User: Which surface of the target does this antibody Fv cover?

Target, an N-acetyltransferase domain-containing protein: MTDGRGELIDKADENRFEQDFNSEGGAGQVWADYAVRGDARMILHVEADHALRGSGAAGRFMQALAERARETGMKLYPQCSYAVAWHKRHPDYDDVLA

Starting Fv: VH: QVQLQESGPGLVKPSETLSLTCTVSGFSVSLAIWHWVRQAPGKGLEWLGVIFIAGNTAYNTPFTSRLTISVDTSKNQFSLKLSSVTAADTAVYYCARLDKTTLQHWGQGTLVTVSS VL: EIVLTQSPDFQSVTPKEKVTITCRASQSVGGAVHWYQQKPDQSPKLLIKHTSTLQSGIPSRFSGSGSGTDFTLTINSLEAEDAATYYCQQYAYIPWTFGQGTKLEIK

Here is the predicted structure of the unmutated complex.
Amino acid sequence: MTDGRGELIDKADENRFEQDFNSEGGAGQVWADYAVRGDARMILHVEADHALRGSGAAGRFMQALAERARETGMKLYPQCSYAVAWHKRHPDYDDVLA
Amino acid sequence: QVQLQESGPGLVKPSETLSLTCTVSGFSVSLAIWHWVRQAPGKGLEWLGVIFIAGNTAYNTPFTSRLTISVDTSKNQFSLKLSSVTAADTAVYYCARLDKTTLQHWGQGTLVTVSS
Amino acid sequence: EIVLTQSPDFQSVTPKEKVTITCRASQSVGGAVHWYQQKPDQSPKLLIKHTSTLQSGIPSRFSGSGSGTDFTLTINSLEAEDAATYYCQQYAYIPWTFGQGTKLEIK
């Protein structure tokens, strides 16, 4: 895995999802901090490394997260402004919302 | 720069509703996640609940039937109502803002005494 | 839900000594523990986030460690201003919970 492109990783011992990306601005991560409530993940904060800002990585991260939730049956509860806005723009992923 | 200030009556009679307001300065109330925490005299911190950006709430289990947290964006405030109070609800009440995963911005706290 | 039990409840300590406070969770919280300091008549102040990350502006004599169910706050070379009550807090599961607190007093 030499290109820094990564799978979406659930770092449960850090209570966050993260994913590596490459862009013209450089390599970096996007991550979401979460808390667990039942079978839902409450998405508290989404952040991207500075090199990835404006690259579209955060949107691709949100889509990868939503697709993982669909595949696993995990439910998401977007609670930060970015995650709320992303899901409003992508109602075809409403099935993963708690 | 971000400042939080609790306000409300310091004395509430048993069986009535305790009502507190947290006034937010230097930050928009609509852009963050807000918590209420209380501390009975001589006791530890007790998490009461949270209101999220989308307006949904989560409450600590003992309070689910009595607690309401709400936001008033026109006044840049959020509030707490706790119904059917008893002496056990006597405490200092703190409002706080979530910063990522931490409660880093706290009000000064306001003592509410529940007494006949 | 998640009960955090701190030890000790109270300790009288001498300046410059090392102090260790423990926090035990009733089930695993991974590394999702924060530590707060509260001085009399003041609001809590964040010290340590994510088990071991020192908050900006906090002296390096404070450190944290642990994982899963067992967590430790350490104060190396205690100073008089460290007399306070210390709380652990888990943020892995809603409802969020605090430990019952550990009060440190200067001898």

Reply: It covers a patch formed mainly by strands, with an adjoining loop and a few helical residues. All structures and binding effects here are computed, not measured. Binder residues carry H: for the heavy chain or L: for the light chain, and target residues have no prefix. Numbering is sequential along each chain.

User: Gain, loss or no change from H:Lys100→Thr with L:Ile94→Tyr?

Reply: A large predicted loss. In the starting design, H:Lys100 in CDR-H3 lies against His45 and forms a salt bridge with Glu47. L:Ile94 in CDR-L3 contacts Ala35 and Arg37 and shares a backbone hydrogen bond with Val36. The mutant cannot be placed reliably on the target, and neither edit can be blamed alone. The starting design remains the template, the running best on which each mutant is built.

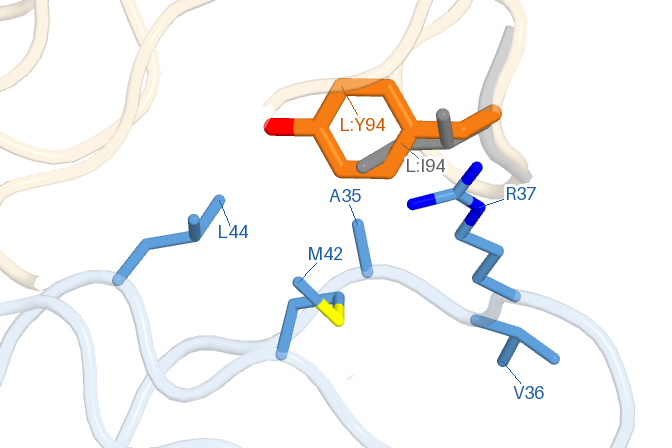
L:Ile94→Tyr near Ala35, Val36 and Arg37, with the old side chain gray, the new one orange and target residues blue. Dashes in these pictures mark polar contacts in a single prediction; some don't hold up in repeat predictions, and the text doesn't count them.

User: Does H:Leu31→Glu with H:Ile53→Val impair binding?

Reply: No, it improves predicted binding, and both edits enter the template. Position H:31 in CDR-H1 makes no lasting contact with either side chain. In CDR-H2, H:Val53 keeps the isoleucine's contacts with Cys80 and Ser81, and adds packing and a backbone hydrogen bond with Gln79. The shorter branched side chain may let the backbones approach, although the edits are not separated here.

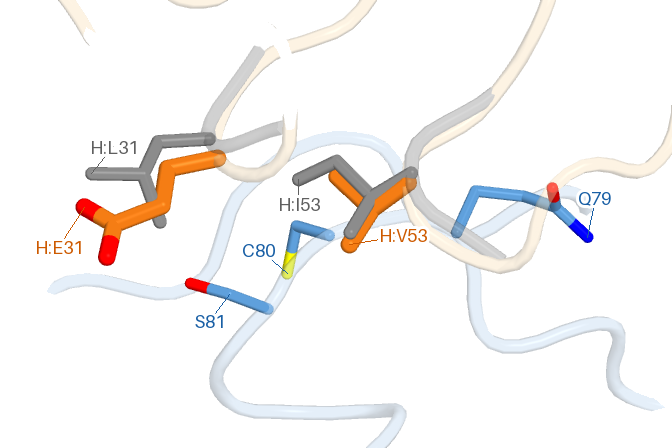
H:Ile53→Val and H:Leu31→Glu, shown with Gln79, Cys80 and Ser81.

User: Summarise the binding consequence of H:Ile33→Ala with H:Ala58→Asp.

Reply: Essentially unaltered predicted binding, so the template stays. H:Ala58 only grazes Arg37, whereas aspartate rests against it and forms a salt bridge. Meanwhile, alanine at H:33 gives up packing against Leu44 and Gln79. The backbone bond from H:Val53 to Gln79 and the contact of L:Ile94 with Ala35 also go. These gains and losses may cancel.

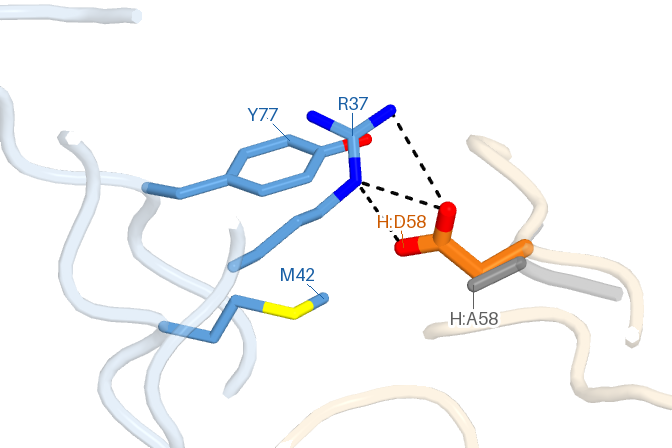
H:Ala58→Asp beside Arg37, Met42 and Tyr77.

User: What happens when the binder carries H:Ile33→Val and L:Gly30→Asn?

Reply: Binding is predicted to deteriorate, and neither edit is kept. Where glycine skims Asp13, L:Asn30 packs against it and hydrogen-bonds to Asn15 and the Ala12 backbone. However, H:Val33 loses Leu44 and hardly reaches Gln79. H:Val53 again loses its backbone bond, while packing of L:His50 with Glu14 and L:Ile94 with Ala35 disappears. The new polar contacts apparently fail to make up for this.

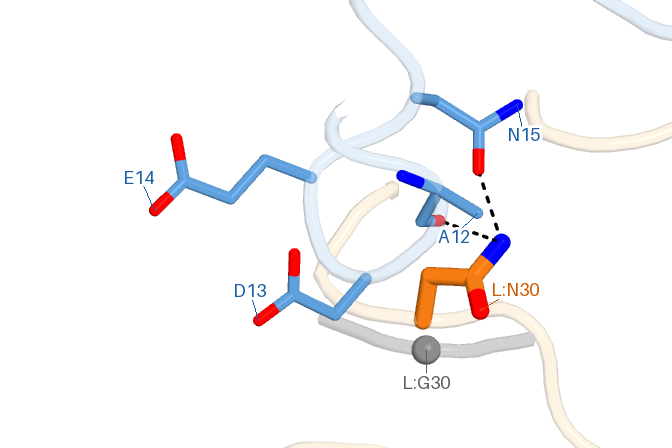
L:Gly30→Asn beside Ala12, Asp13, Glu14 and Asn15.

User: Gain, loss or no change from H:Lys100→Pro with L:Tyr91→Ser?

Reply: No real predicted change, and the template stands. Proline keeps the His45 contact but cannot pair with Glu47, so that salt bridge seems dispensable in this mutant. Serine at L:91, like tyrosine, only brushes Tyr34 and Ala35. Elsewhere, H:Phe52 gains contact with Leu44, while H:Val53 loses its backbone bond and L:His50 its Glu14 packing.

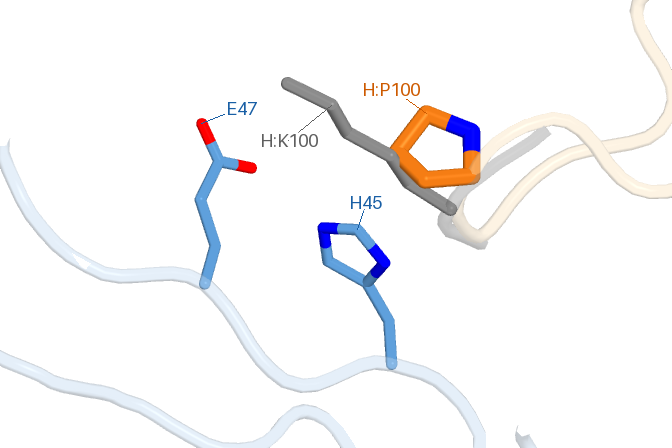
H:Lys100→Pro beside His45 and Glu47.

User: Does H:Lys100→Leu alone impair binding?

Reply: Yes, predicted binding is severely impaired, so lysine stays. No dependable bound arrangement emerges to compare with lysine's contacts at His45 and Glu47. Losing the charge is an incomplete explanation, since the proline mutant loses it too. Perhaps proline supports a suitable loop shape, whereas leucine offers neither that constraint nor a partner for Glu47.

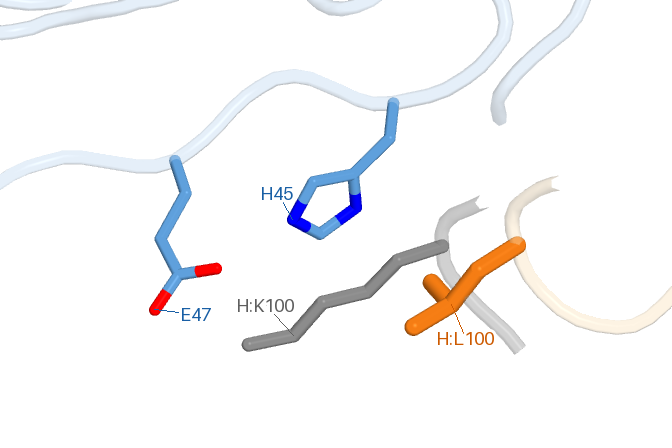
H:Lys100→Leu beside His45 and Glu47.

User: Summarise the consequence of H:Leu98→Thr with L:Tyr93→Leu.

Reply: Reduced predicted binding, and the template is unchanged. H:Leu98 lightly touches Leu44, while the smaller, more polar threonine has no persistent target contact. Leucine at L:93 lies against Val36 as tyrosine does, and H:Val53 gains contact with Val84. Less hydrophobic cover near Leu44 or the missing aromatic ring could be responsible, but the contacts do not settle which.

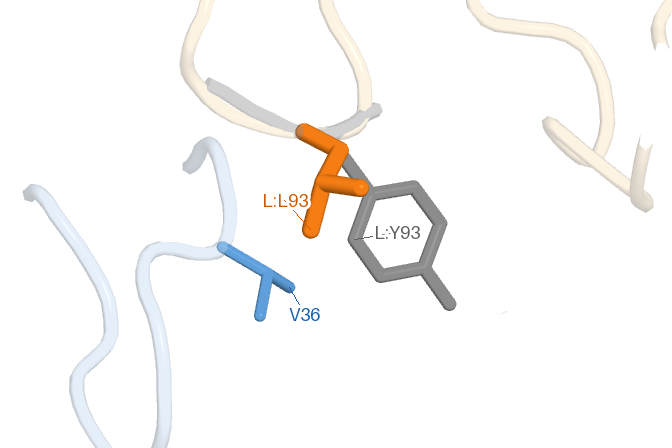
L:Tyr93→Leu beside Val36.

User: What happens with L:Gly31→Ala?

Reply: Binding is expected to stay level, so glycine remains. This CDR-L1 position hydrogen-bonds to Asp13, backbone to backbone, with either residue. The added methyl group seems to fit but finds no new partner.

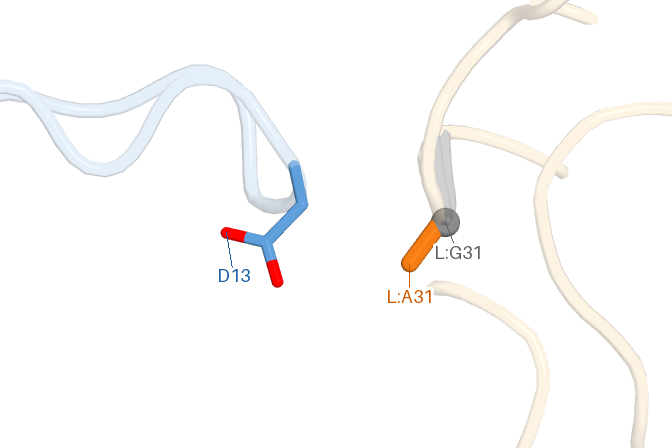
L:Gly31→Ala beside Asp13.

User: Gain, loss or no change from L:Gly31→Thr with L:Tyr91→Phe?

Reply: A predicted gain, and this mutant becomes the template. Threonine preserves the backbone bond with Asp13, and its hydroxyl adds a hydrogen bond to that residue's backbone. L:Phe91 stays in faint contact with Tyr34 and Ala35 and now also brushes Asn15. The threonine hydroxyl is a plausible contributor, though this pair does not isolate it.

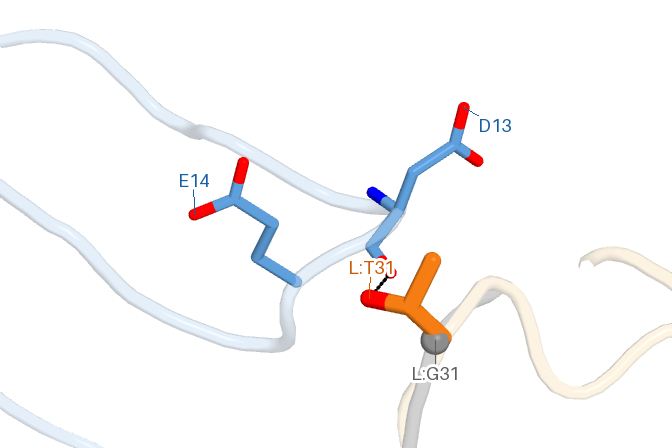
L:Gly31→Thr beside Asp13 and Glu14.

User: Does H:Phe52→Gly impair binding?

Reply: No, it greatly improves predicted binding and joins the template. The phenylalanine in CDR-H2 lies against Met42 and Gln79, whereas glycine scarcely meets Gln79. Its neighbours, however, gain packing: H:Ile33 with Cys80, H:Val50 with Gln79 and H:Ala54 with Val84. A hydrogen bond from H:Asn56 to Gln79 is lost, as is one from the H:Thr57 backbone to Arg37. Removing the ring, or freeing the backbone, may let the heavy chain settle more closely around the target loop.

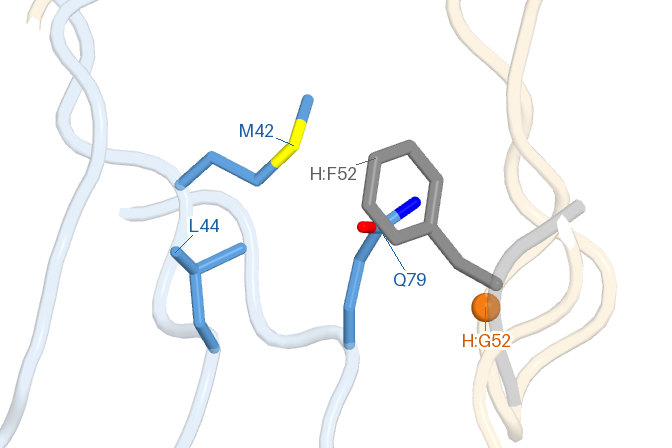
H:Phe52→Gly beside Met42, Leu44 and Gln79.

User: Summarise the consequence of H:Ile51→Val with L:Phe91→Leu.

Reply: Predicted binding is about the same, and neither edit is adopted. Position H:51 only skims Gln79 before and after. L:Leu91 keeps marginal contact with Tyr34 and Ala35 but not Asn15. H:Val50 picks up Met42, and L:His50 stops packing against Glu14. Both edits keep hydrophobic residues at lightly engaged positions, which may explain the tolerance.

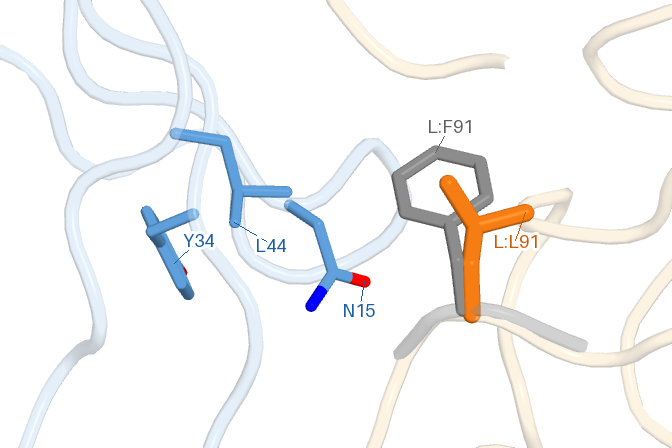
L:Phe91→Leu beside Asn15, Tyr34 and Leu44.

User: What happens when the binder carries H:Glu31→Leu and L:Phe91→Tyr?

Reply: Modelled binding holds level, and the template stays. Both edits restore starting residues and leave their slight contacts as they are: H:31 with Ser81, and L:91 with Asn15, Tyr34 and Ala35. H:Val50 again gains Met42 as L:His50 loses its Glu14 packing. This suggests that H:Val53 and L:Thr31 matter more than their partner edits in the earlier gains.

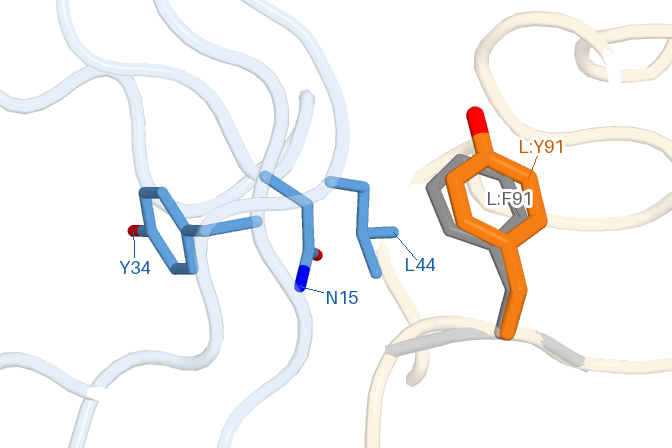
L:Phe91→Tyr beside Asn15, Tyr34 and Leu44.

User: Gain, loss or no change from H:Glu31→Gln?

Reply: No appreciable change is predicted, so glutamate remains. Either side chain just reaches Ser81, and the loss of L:His50 packing against Glu14 has no evident cost. Because the edit removes charge while preserving size, it suggests that charge matters little at this edge.

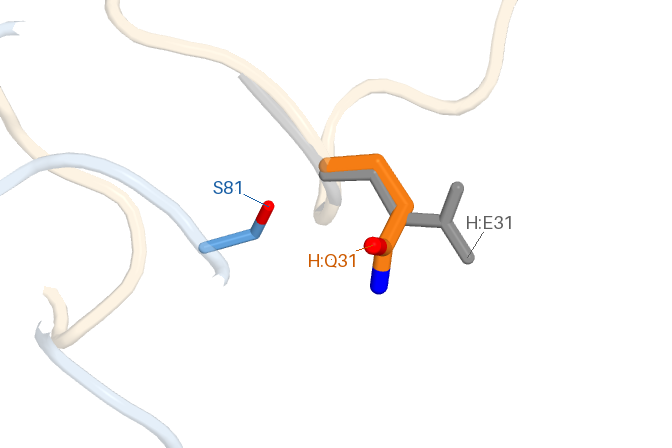
H:Glu31→Gln beside Ser81.

User: Does H:Val50→Ser with L:Ile94→Asp impair binding?

Reply: No, predicted binding is left intact, without a gain that would replace the template. H:Ser50 trades packing against Gln79 for a hydrogen bond to it. L:Asp94 loses Ala35 but keeps Arg37, Met42 and the Val36 backbone bond, and adds a salt bridge with Arg37. The H:Thr57 backbone regains its bond to Arg37, while L:His50 loses its Glu14 packing. Polar contacts seem able to replace nonpolar ones beside these polar target side chains.

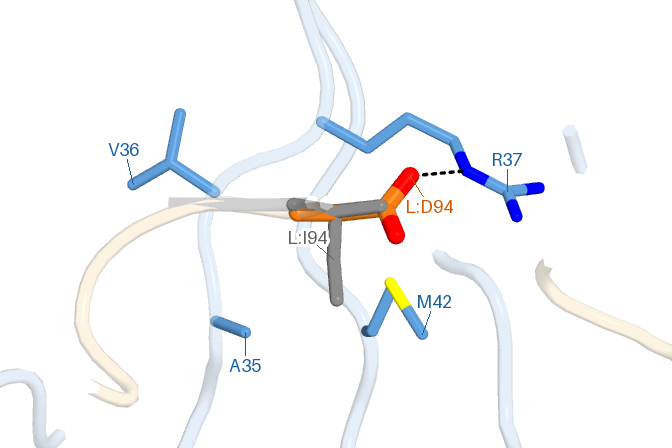
L:Ile94→Asp beside Ala35, Val36, Arg37 and Met42.

User: Summarise the consequence of L:Val29→Ala with L:Thr31→Val.

Reply: Computed binding is much the same, and the template holds. Position L:29 remains at the fringe of Asp13 and Asn15. L:Val31 keeps the backbone bond with Asp13 and, lacking a hydroxyl, packs against Glu14 instead, as L:His50 ceases to. L:Phe91 gains packing with Asn15 and Leu44, and H:Val50 with Met42. These additions may offset the missing hydrogen bond.

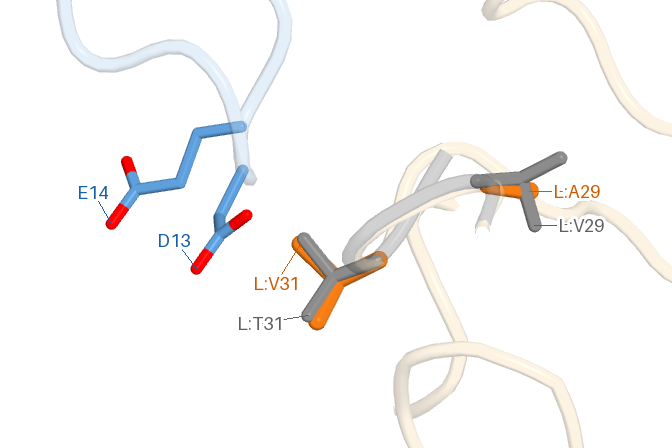
L:Thr31→Val and L:Val29→Ala beside Asp13 and Glu14.

User: What happens with L:Thr31→Arg?

Reply: Binding is expected to stay level, so threonine is retained. Arginine preserves the backbone bond with Asp13 and exchanges the hydroxyl's hydrogen bond for a salt bridge with Glu14, which L:His50 no longer packs against. The charge suits this acidic patch, but ordering and desolvating a long side chain may use up the benefit.

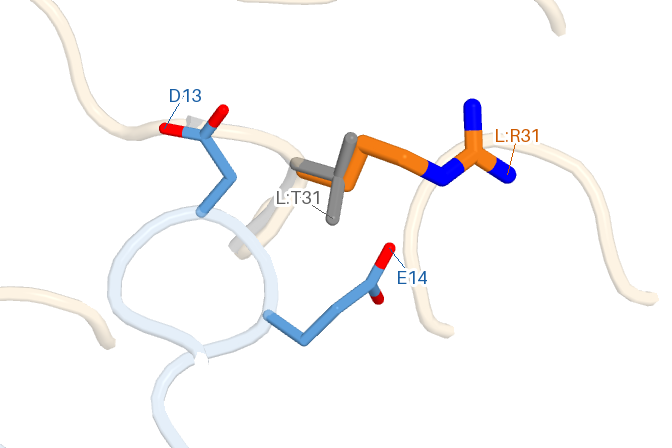
L:Thr31→Arg beside Asp13 and Glu14.

User: Which design ranks highest overall?

Reply: The template carrying H:Leu31→Glu, H:Phe52→Gly, H:Ile53→Val, L:Gly31→Thr and L:Tyr91→Phe. Its predicted binding is far better than that of the starting design, and its interface is modelled with confidence.

Its sequence: VH: QVQLQESGPGLVKPSETLSLTCTVSGFSVSEAIWHWVRQAPGKGLEWLGVIGVAGNTAYNTPFTSRLTISVDTSKNQFSLKLSSVTAADTAVYYCARLDKTTLQHWGQGTLVTVSS VL: EIVLTQSPDFQSVTPKEKVTITCRASQSVGTAVHWYQQKPDQSPKLLIKHTSTLQSGIPSRFSGSGSGTDFTLTINSLEAEDAATYYCQQFAYIPWTFGQGTKLEIK

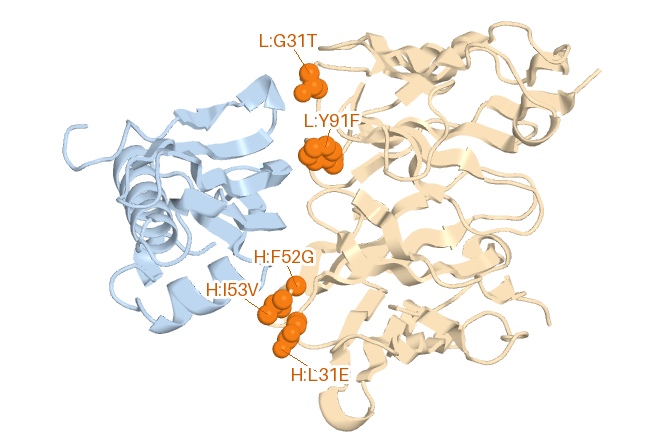
The whole final complex, with the target pale blue, the binder pale orange and side chains that differ from the start as orange spheres.

User: What does this target want from a binder?

Reply: The predictions favor a close heavy-chain fit around Gln79, Cys80, Ser81 and Val84, with glycine at H:52 and a compact valine at H:53. H:Asn56 and H:Thr57 add hydrogen bonds along Tyr77 to Gln79. Hydrophobic H:Ile33, H:Leu98 and L:Trp96 cover Leu44, H:Thr101 meets Asp33, and H:Lys100 engages His45 and Glu47, though a mutant with proline there holds level.

On the light chain, they favor backbone hydrogen bonds from L:Ala92 and L:Ile94 to Val36 and from L:31 to Asp13. Threonine suits L:31, with arginine and valine mutants comparable, while H:31 and L:91 tolerate varied side chains.

They argue against phenylalanine at H:52 and leucine at H:100. Also disfavored, though only as pairs, are H:Thr100 with L:Tyr94, H:Val33 with L:Asn30, and H:Thr98 with L:Leu93. Mutants with added salt bridges to Arg37 or Glu14 only break even, so close fit appears to offer more predicted binding than extra charge pairing.